Nanobody substitutions against a phage protein

Target, a phage protein or one domain of it: MKIQCTMAVLPKDNVKVSVSGNYLQVAYDFVRIEQKADDANDSMHMVVENSCQGEYIELRGGIRSYDAILSAIIEDKYPSDKMDAIRLNFELAQNSAVASISLDDSKREEYIAEYKAMQEWRIHAKEIARKAVDLINNELK

Starting nanobody (VHH), numbered sequentially along the chain: QVQLVESGGGLVQPGRSLRLSCAASGYVFILALMAWYRQAPGKQRELVASINDVGNTKYADSVKGRFTISRDNGKNTVYLQMNSLKPEDTAVYYCNVNFRNYWGQGTQVTVSS

Predicted structure:
Amino acid sequence: MKIQCTMAVLPKDNVKVSVSGNYLQVAYDFVRIEQKADDANDSMHMVVENSCQGEYIELRGGIRSYDAILSAIIEDKYPSDKMDAIRLNFELAQNSAVASISLDDSKREEYIAEYKAMQEWRIHAKEIARKAVDLINNELK
Amino acid sequence: QVQLVESGGGLVQPGRSLRLSCAASGYVFILALMAWYRQAPGKQRELVASINDVGNTKYADSVKGRFTISRDNGKNTVYLQMNSLKPEDTAVYYCNVNFRNYWGQGTQVTVSS
């Protein structure tokens, strides 16, 4: 899920973790943005210093494992039905012998690109989950 | 969705103190700048104090030396300690996240003889 933030220094490893009651929060992929305060809060064209944008997931029930964090990060962008559709479309794009289904080159390239993007996200999500577990072990005692 | 619940207001005599609290939920609190605003009848809402993610504070000139903003990241709570209260401090006080257009109900502070 997307989150707006105001942080003086962005985290070195692009990941931050916190615990609130039974919730683990993992925030990641921070980028600096320029943002003015909303009109209701803007008292004289104030620029919100240290504005950032990121992504986050939450886990309930005291769950903090690598596998749960990884699954939550992947599913936030690629829910299982979307992932299934991308896999099926990739199988179709790889199988030119399926005579009952016809793809033009543009659609075939789109399906291959979608599959590649999903796999790249899964690799990135593994890195985030590993960093999150390291932070949990070192900072959230 | 962010939820902000202000508390601690009341009716007090000039020169007295109050401590306001704001419980925040539905957000990742440690990523936020927190602020207090106030709105007197017939006036625009104005910034009173802010505290960033690392604890650096800013204050309106009218409250410097009398008010102190603080935060407890373990409780997702921001505070406003208001000392030496004056009748001109009478307002509804609101907490705020990241200067965004999202508001709770506020808490009434009335300073009068």
């Amino acid at each position: 899920m997307k989150i707006q933030c105001t942080m003086a220094v962005l985290p070195k490893d692009n990941v931050k973790v916190s615990v609130s009651g039974n919730y683990l929060q993992v925030a990641y992929d921070f980028v600096r943005i320029e943002q003015k305060a909303d009109d209701a809060n803007d008292s004289m064209h104030m620029v919100v210093e240290n504005s950032c944008q990121g992504e986050y997931i939450e886990l309930r029930g005291g769950i903090r494992s690598y596998d749960a964090i990884l699954s939550a990060i992947i599913e936030d962008k690629y829910p299982s039905d979307k992932m299934d559709a991308i896999r099926l479309n990739f199988e179709l794009a790889q199988n030119s012998a399926v005579a009952s289904i016809s793809l033009d080159d543009s659609k075939r390239e789109e399906y291959i690109a979608e599959y590649k993007a999903m796999q790249e996200w899964r690799i990135h999500a593994k890195e985030i989950a590993r960093k999150a577990v390291d932070l949990i072990n070192n900072e959230l005692k | 969705q962010v939820q902000l619940v202000e508390s601690g207001g009341g009716l007090v005599q000039p020169g007295r103190s109050l401590r306001l609290s704001c419980a925040a939920s539905g957000y990742v609190f440690i990523l936020a700048l927190m602020a207090w605003y106030r709105q007197a009848p017939g006036k625009q809402r104005e910034l009173v104090a802010s505290i960033n993610d690392v604890g650096n504070t800013k204050y309106a000139d009218s409250v410097k030396g009398r008010f102190t903003i603080s935060r407890d990241n373990g409780k997702n709570t921001v505070y406003l300690q208001m000392n030496s209260l004056k009748p001109e401090d009478t307002a509804v006080y609101y907490c705020n996240v990241n200067f965004r257009n999202y508001w709770g109900q506020g808490t009434q502070v009335t300073v009068s003889s």

All structures and binding effects described here were computed, and none was measured.

1. The V28I/K58I mutant was predicted to boost binding over the starting design. In CDR1, Ile28 covered the same target residues as valine (Ile3, Gln25 and Tyr56), and neighboring Tyr27 gained packing against the target's Gln4. In CDR2, Ile58 gave up lysine's salt bridge to the target's Glu49 and found no lasting partner. That bridge was evidently dispensable, though neither substitution could be credited alone. This mutant became the running best.

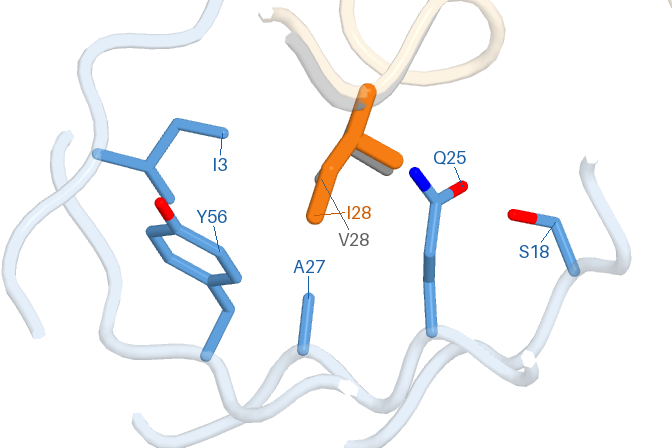
V28I beside target Ile3, Gln25 and Tyr56, with the old side chain gray, the new one orange and target residues blue. The close-ups each come from a single predicted structure, whose polar contacts are dashed; a bond that most other predictions lack is treated as absent in the text.

2. A32R with N98M came out far behind the running best in the prediction. Ala32 in CDR1 had only grazed the target's Thr6, while Asn98 in CDR3 had packed and hydrogen-bonded against it. The mutant had no reliable pose. Arginine may have crowded the site, and methionine could not replace the amide's hydrogen bonding.

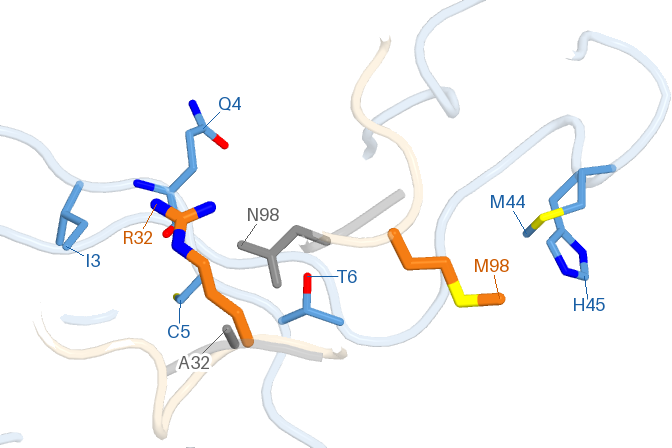
A32R and N98M overlaid on the earlier pose, near target Gln4, Cys5 and Thr6.

3. A32K with D53Q was predicted to be strongly deleterious, and its placement was uncertain. Asp53 in CDR2 had rested on the target's Met7 and hydrogen-bonded to the backbone of Ala8. Glutamine's extra length may have spoiled that geometry, or lysine may have been too large for the alanine's place beside target Thr6.

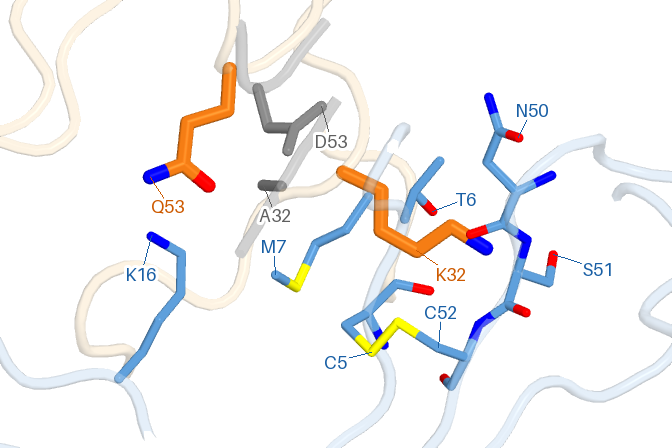
A32K and D53Q overlaid on the earlier pose, near target Thr6 and Met7.

4. The calculation heavily disfavored L31T with D53L, giving no dependable binding mode. Leu31 in CDR1 had packed against the target's Ile3, Cys5, Met7 and Phe30, with a backbone hydrogen bond to Thr6. A smaller, polar threonine probably filled this hydrophobic patch poorly, while Leu53 had no polar side chain to offer the backbone of target Ala8.

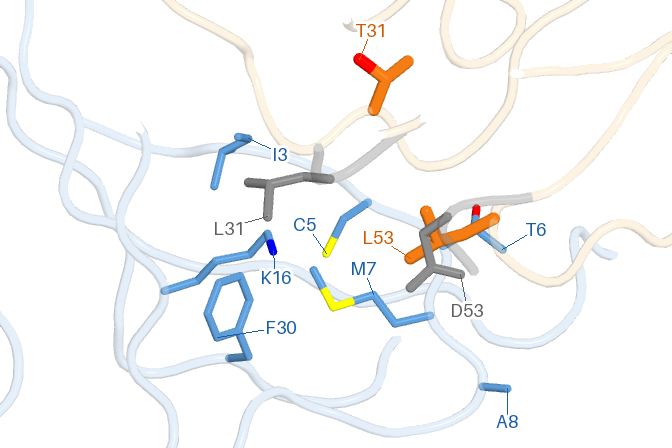
L31T and D53L among target Ile3, Cys5, Met7, Ala8 and Phe30.

5. I28Y with F99W underperformed badly in silico. Ile28 had lain against the target's Ile3, Gln25 and Tyr56, and Phe99 in CDR3 had packed on target Val48 with a backbone hydrogen bond to Asp38. No trustworthy pose emerged, perhaps because one or both larger rings could not be accommodated.

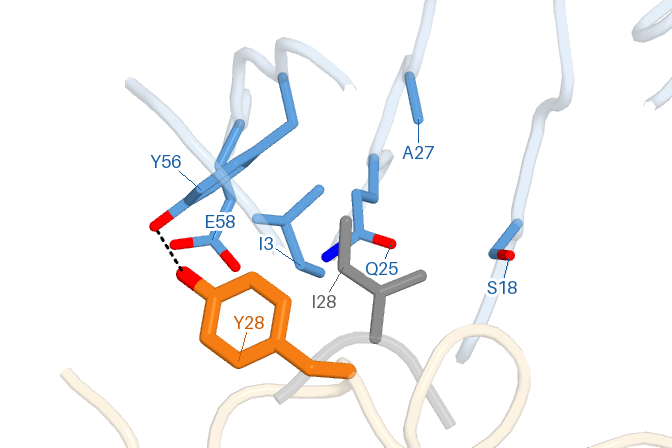
I28Y near target Ile3, Gln25 and Tyr56.

6. I30P with N98Q was predicted to diminish binding sharply and left the pose unresolved. Ile30 in CDR1 had packed on the target's Lys16 and Ser18, and proline may have distorted the loop beside Leu31. Gln98 kept an amide but carried it farther out, possibly beyond the right position for target Thr6.

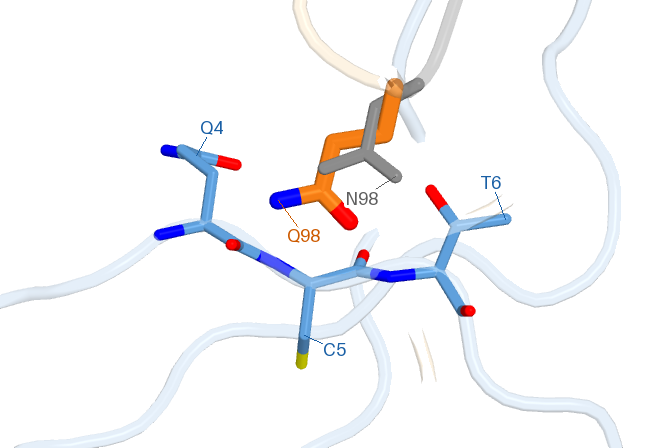
N98Q overlaid on the earlier pose, near target Gln4, Cys5 and Thr6.

7. R100K with N101S, both in CDR3, came out behind in the prediction. Arg100 had formed a hydrogen bond to the target's Gln4 and a salt bridge to Asp38, whereas lysine only brushed these residues and Gln35. Ser101 kept the backbone hydrogen bond and packing at target Asp38 but lost asparagine's contacts with Asp39 and Ala40. Positive charge alone seemed an inadequate replacement for arginine's broad guanidinium group, although the serine may have shared the blame.

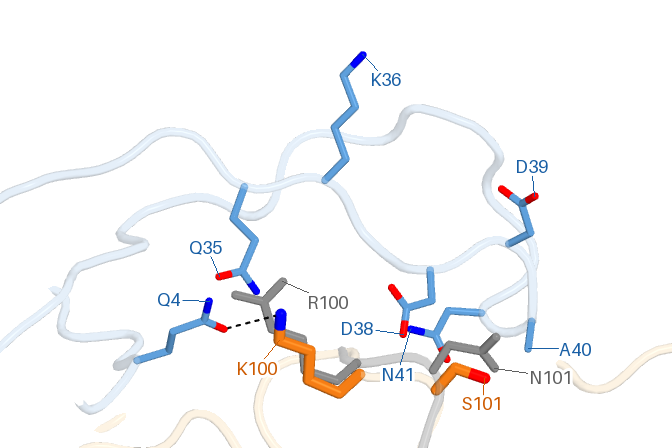
R100K and N101S near target Gln4, Asp38, Asp39 and Ala40.

8. G55D with R100Q was strongly disfavored by the calculation. Position 55 in CDR2 made no persistent target contact before or after. Neutral Gln100 lost both the salt bridge to target Asp38 and the hydrogen bond to Gln4, merely skimming Gln4 and Gln35. The binder's Tyr27 and Asn98 also lost packing. Arginine's removal was the likelier cause, but replacing glycine could have strained CDR2.

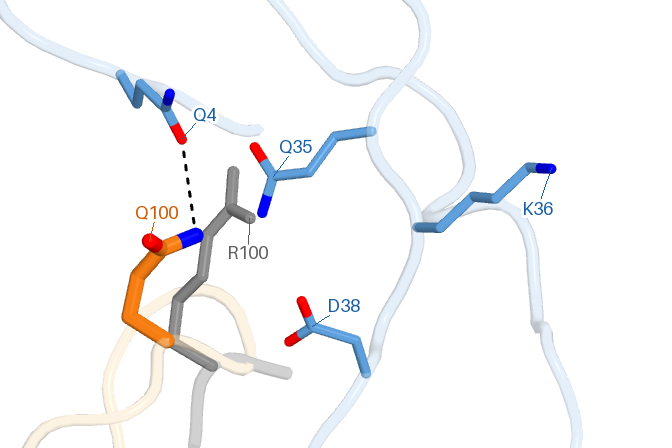
R100Q near target Gln4, Gln35 and Asp38.

9. N98V with F99L fell far behind in the prediction, with no credible pose. Valine could not supply asparagine's side-chain hydrogen bond to target Thr6, and leucine replaced the ring that had lain on target Val48. The pairing left their separate effects unknown.

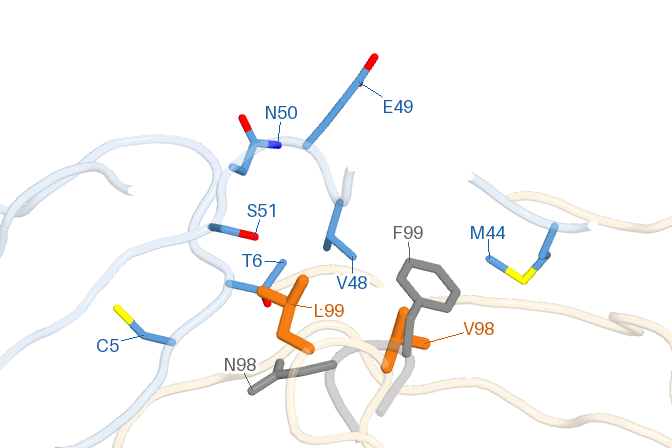
N98V and F99L overlaid on the earlier pose, near target Thr6 and Val48.

10. For L33Y with F99D, the predicted effect was severely deleterious and the docking uncertain. Tyrosine added bulk in CDR1 where Leu33 had packed on the target's Thr6. Asp99 brought a short, negative side chain to a site near the target's hydrophobic Val48 and acidic Asp38, plausibly a poor match for both.

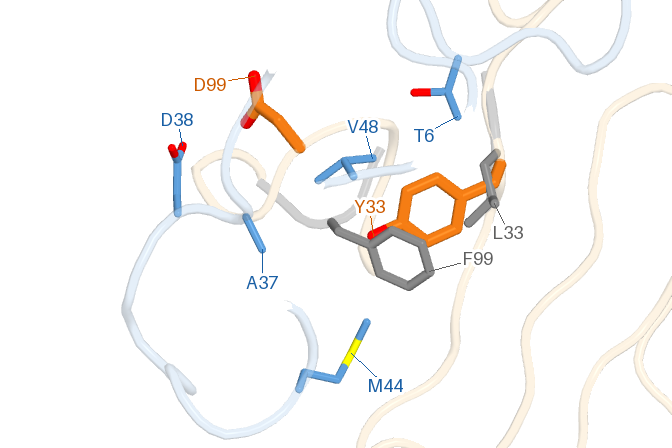
L33Y and F99D overlaid on the earlier pose, near target Thr6, Asp38 and Val48.

11. A32G with F99H outperformed the running best in silico. Gly32 grazed target Thr6 as alanine had, and His99 kept the packing on target Val48 without the backbone hydrogen bond to Asp38. The binder's Val54 gained contact with target Ala8, while Tyr27, Leu31 and Asn98 each lost some packing. These contacts did not explain the gain. Both substitutions were carried forward.

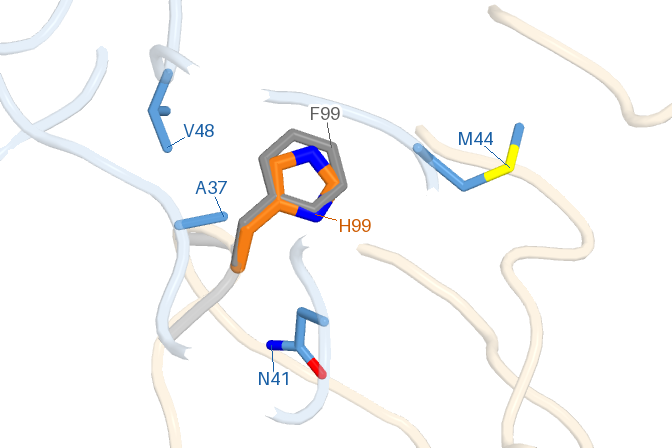
F99H near target Ala37, Asn41, Met44 and Val48.

12. I28M with H99K was predicted to be beneficial. Met28 left the target's Ile3, kept Gln25 and Tyr56, and reached Lys16, Val17, Ser18 and Ala27, suggesting that a long, flexible side chain suited these strands. The binder's Tyr27 regained a backbone hydrogen bond to target Gln25 and Leu31 regained packing on Cys5, though Val54 lost Ala8. Lys99 still packed on target Val48, presumably through its hydrocarbon stem. Methionine's wider reach was a plausible but unisolated cause, and the mutant became the running best.

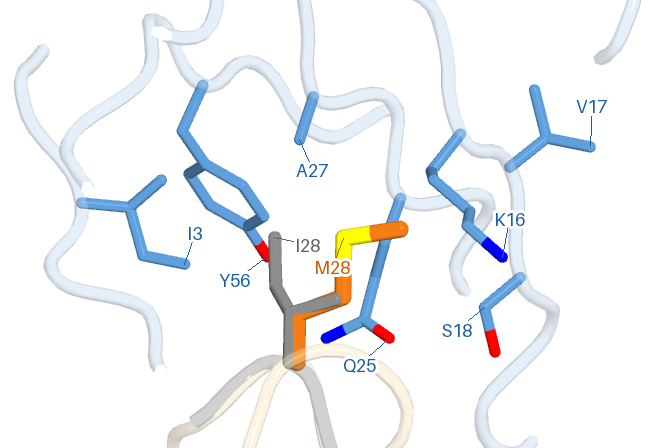
I28M among target Lys16, Val17, Ser18, Gln25, Ala27 and Tyr56.

13. Y27F with M28V was predicted to diminish binding greatly, and no reliable complex formed in the model. Tyr27 had packed on target Ile3 and hydrogen-bonded to the backbone of Gln4, a bond requiring the hydroxyl that phenylalanine lacks. Valine also gave up methionine's reach, although it had been compatible with the starting interface.

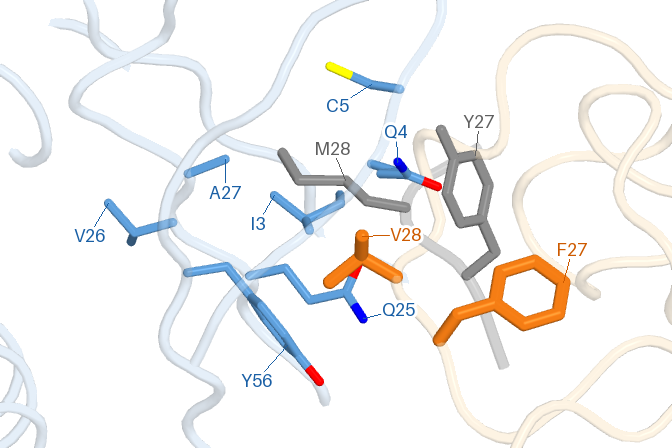
Y27F and M28V near target Ile3, Gln4, Gln25 and Tyr56.

14. G32T with N98T underperformed by a wide margin in silico, and the pose shifted. Thr32 still only grazed target Thr6, but Thr98 lost asparagine's hydrogen bond to it and packed on Val47 instead. The binder's Leu33 and Ile58 picked up target Met46, Lys99 moved from Val48 to Val47, and Tyr27 lost its hold on Ile3 and Gln4. The new packing apparently could not compensate for the lost anchors.

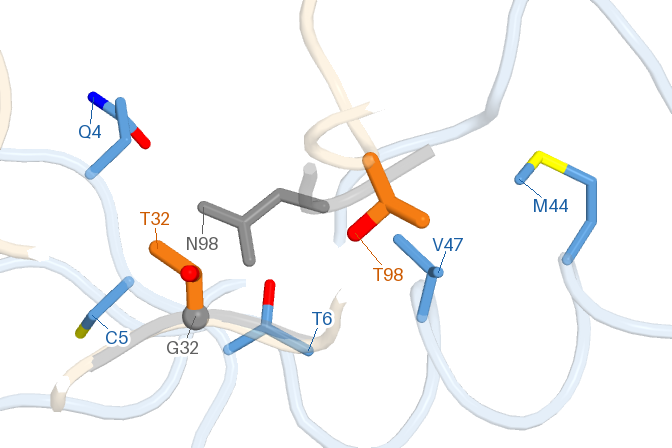
G32T and N98T near target Thr6, Met44 and Val47.

15. The calculation strongly disfavored Y27F with R100Y. Phe27 lost tyrosine's packing and hydrogen bonds, retaining only a glancing contact with target Gln25. Tyr100 packed on target Gln4 but could not form the salt bridge to Asp38. Although Lys99 gained target Ala37, Leu31 lost Ile3 and Asn101 lost its backbone bond to Asp38, so both CDR1 and CDR3 appeared to loosen.

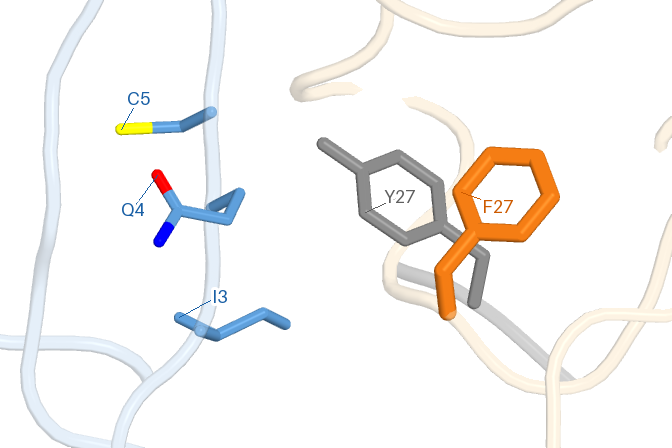
Y27F beside target Ile3, Gln4 and Cys5.

16. M28V with K99F came out far behind in the prediction, without a dependable pose. It removed methionine's broad coverage of the target strands and lysine's contact with target Val48. Both replacements were starting residues, so neither was inherently incompatible with the site. Their effect probably depended on the rest of the sequence, which now included Gly32 and Ile58.

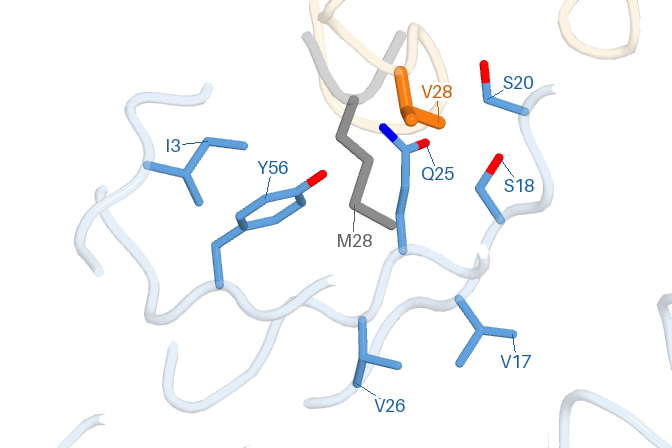
M28V overlaid on the earlier pose, near target Val17, Ser18, Gln25 and Tyr56.

The overall best was mutant 12, carrying V28M, A32G, K58I and F99K relative to the start. It was predicted to bind far better than the starting design, with a confidently modelled interface.

Final sequence: QVQLVESGGGLVQPGRSLRLSCAASGYMFILGLMAWYRQAPGKQRELVASINDVGNTIYADSVKGRFTISRDNGKNTVYLQMNSLKPEDTAVYYCNVNKRNYWGQGTQVTVSS

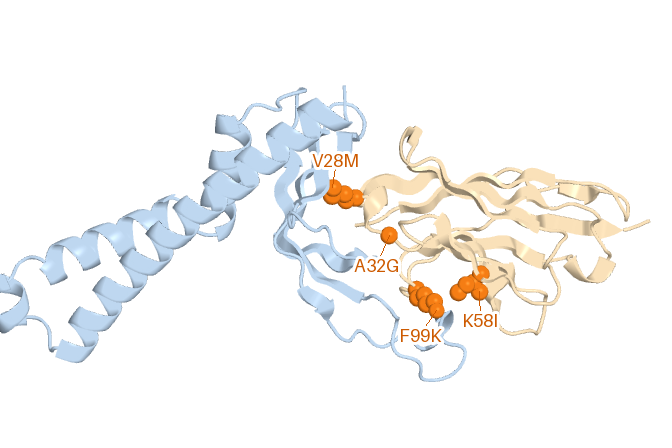
The final complex, with the target pale blue, the binder pale orange and side chains differing from the start as orange spheres.

Against this target, the predictions favored a CDR1 fitted closely to the strands: Tyr27 with its hydroxyl on the backbone of target Gln4, a flexible Met28 reaching from target Lys16 to Tyr56, Ile30 on Lys16 and Ser18, and Leu31 in the hydrophobic patch of Ile3, Cys5, Met7 and Phe30. Around target Thr6, they favored a very small residue at binder position 32, Leu33 for packing and Asn98 for hydrogen bonding. The binder's Asp53 held the backbone of target Ala8, and framework Asn76 bonded to target Ser20. In CDR3, Arg100 and Asn101 engaged target Asp38, while position 99 accepted histidine or lysine against target Val48. The salt bridge from binder position 58 was unnecessary.

The calculations disfavored mutants with larger residues at binder position 32, large rings at 28 or 33, proline at 30, threonine at 31, or tryptophan or aspartate at 99, as well as those replacing Tyr27, Asp53, Asn98 or Arg100. Because every substitution came paired with another, these preferences remain inferences, best supported where several mutants agreed.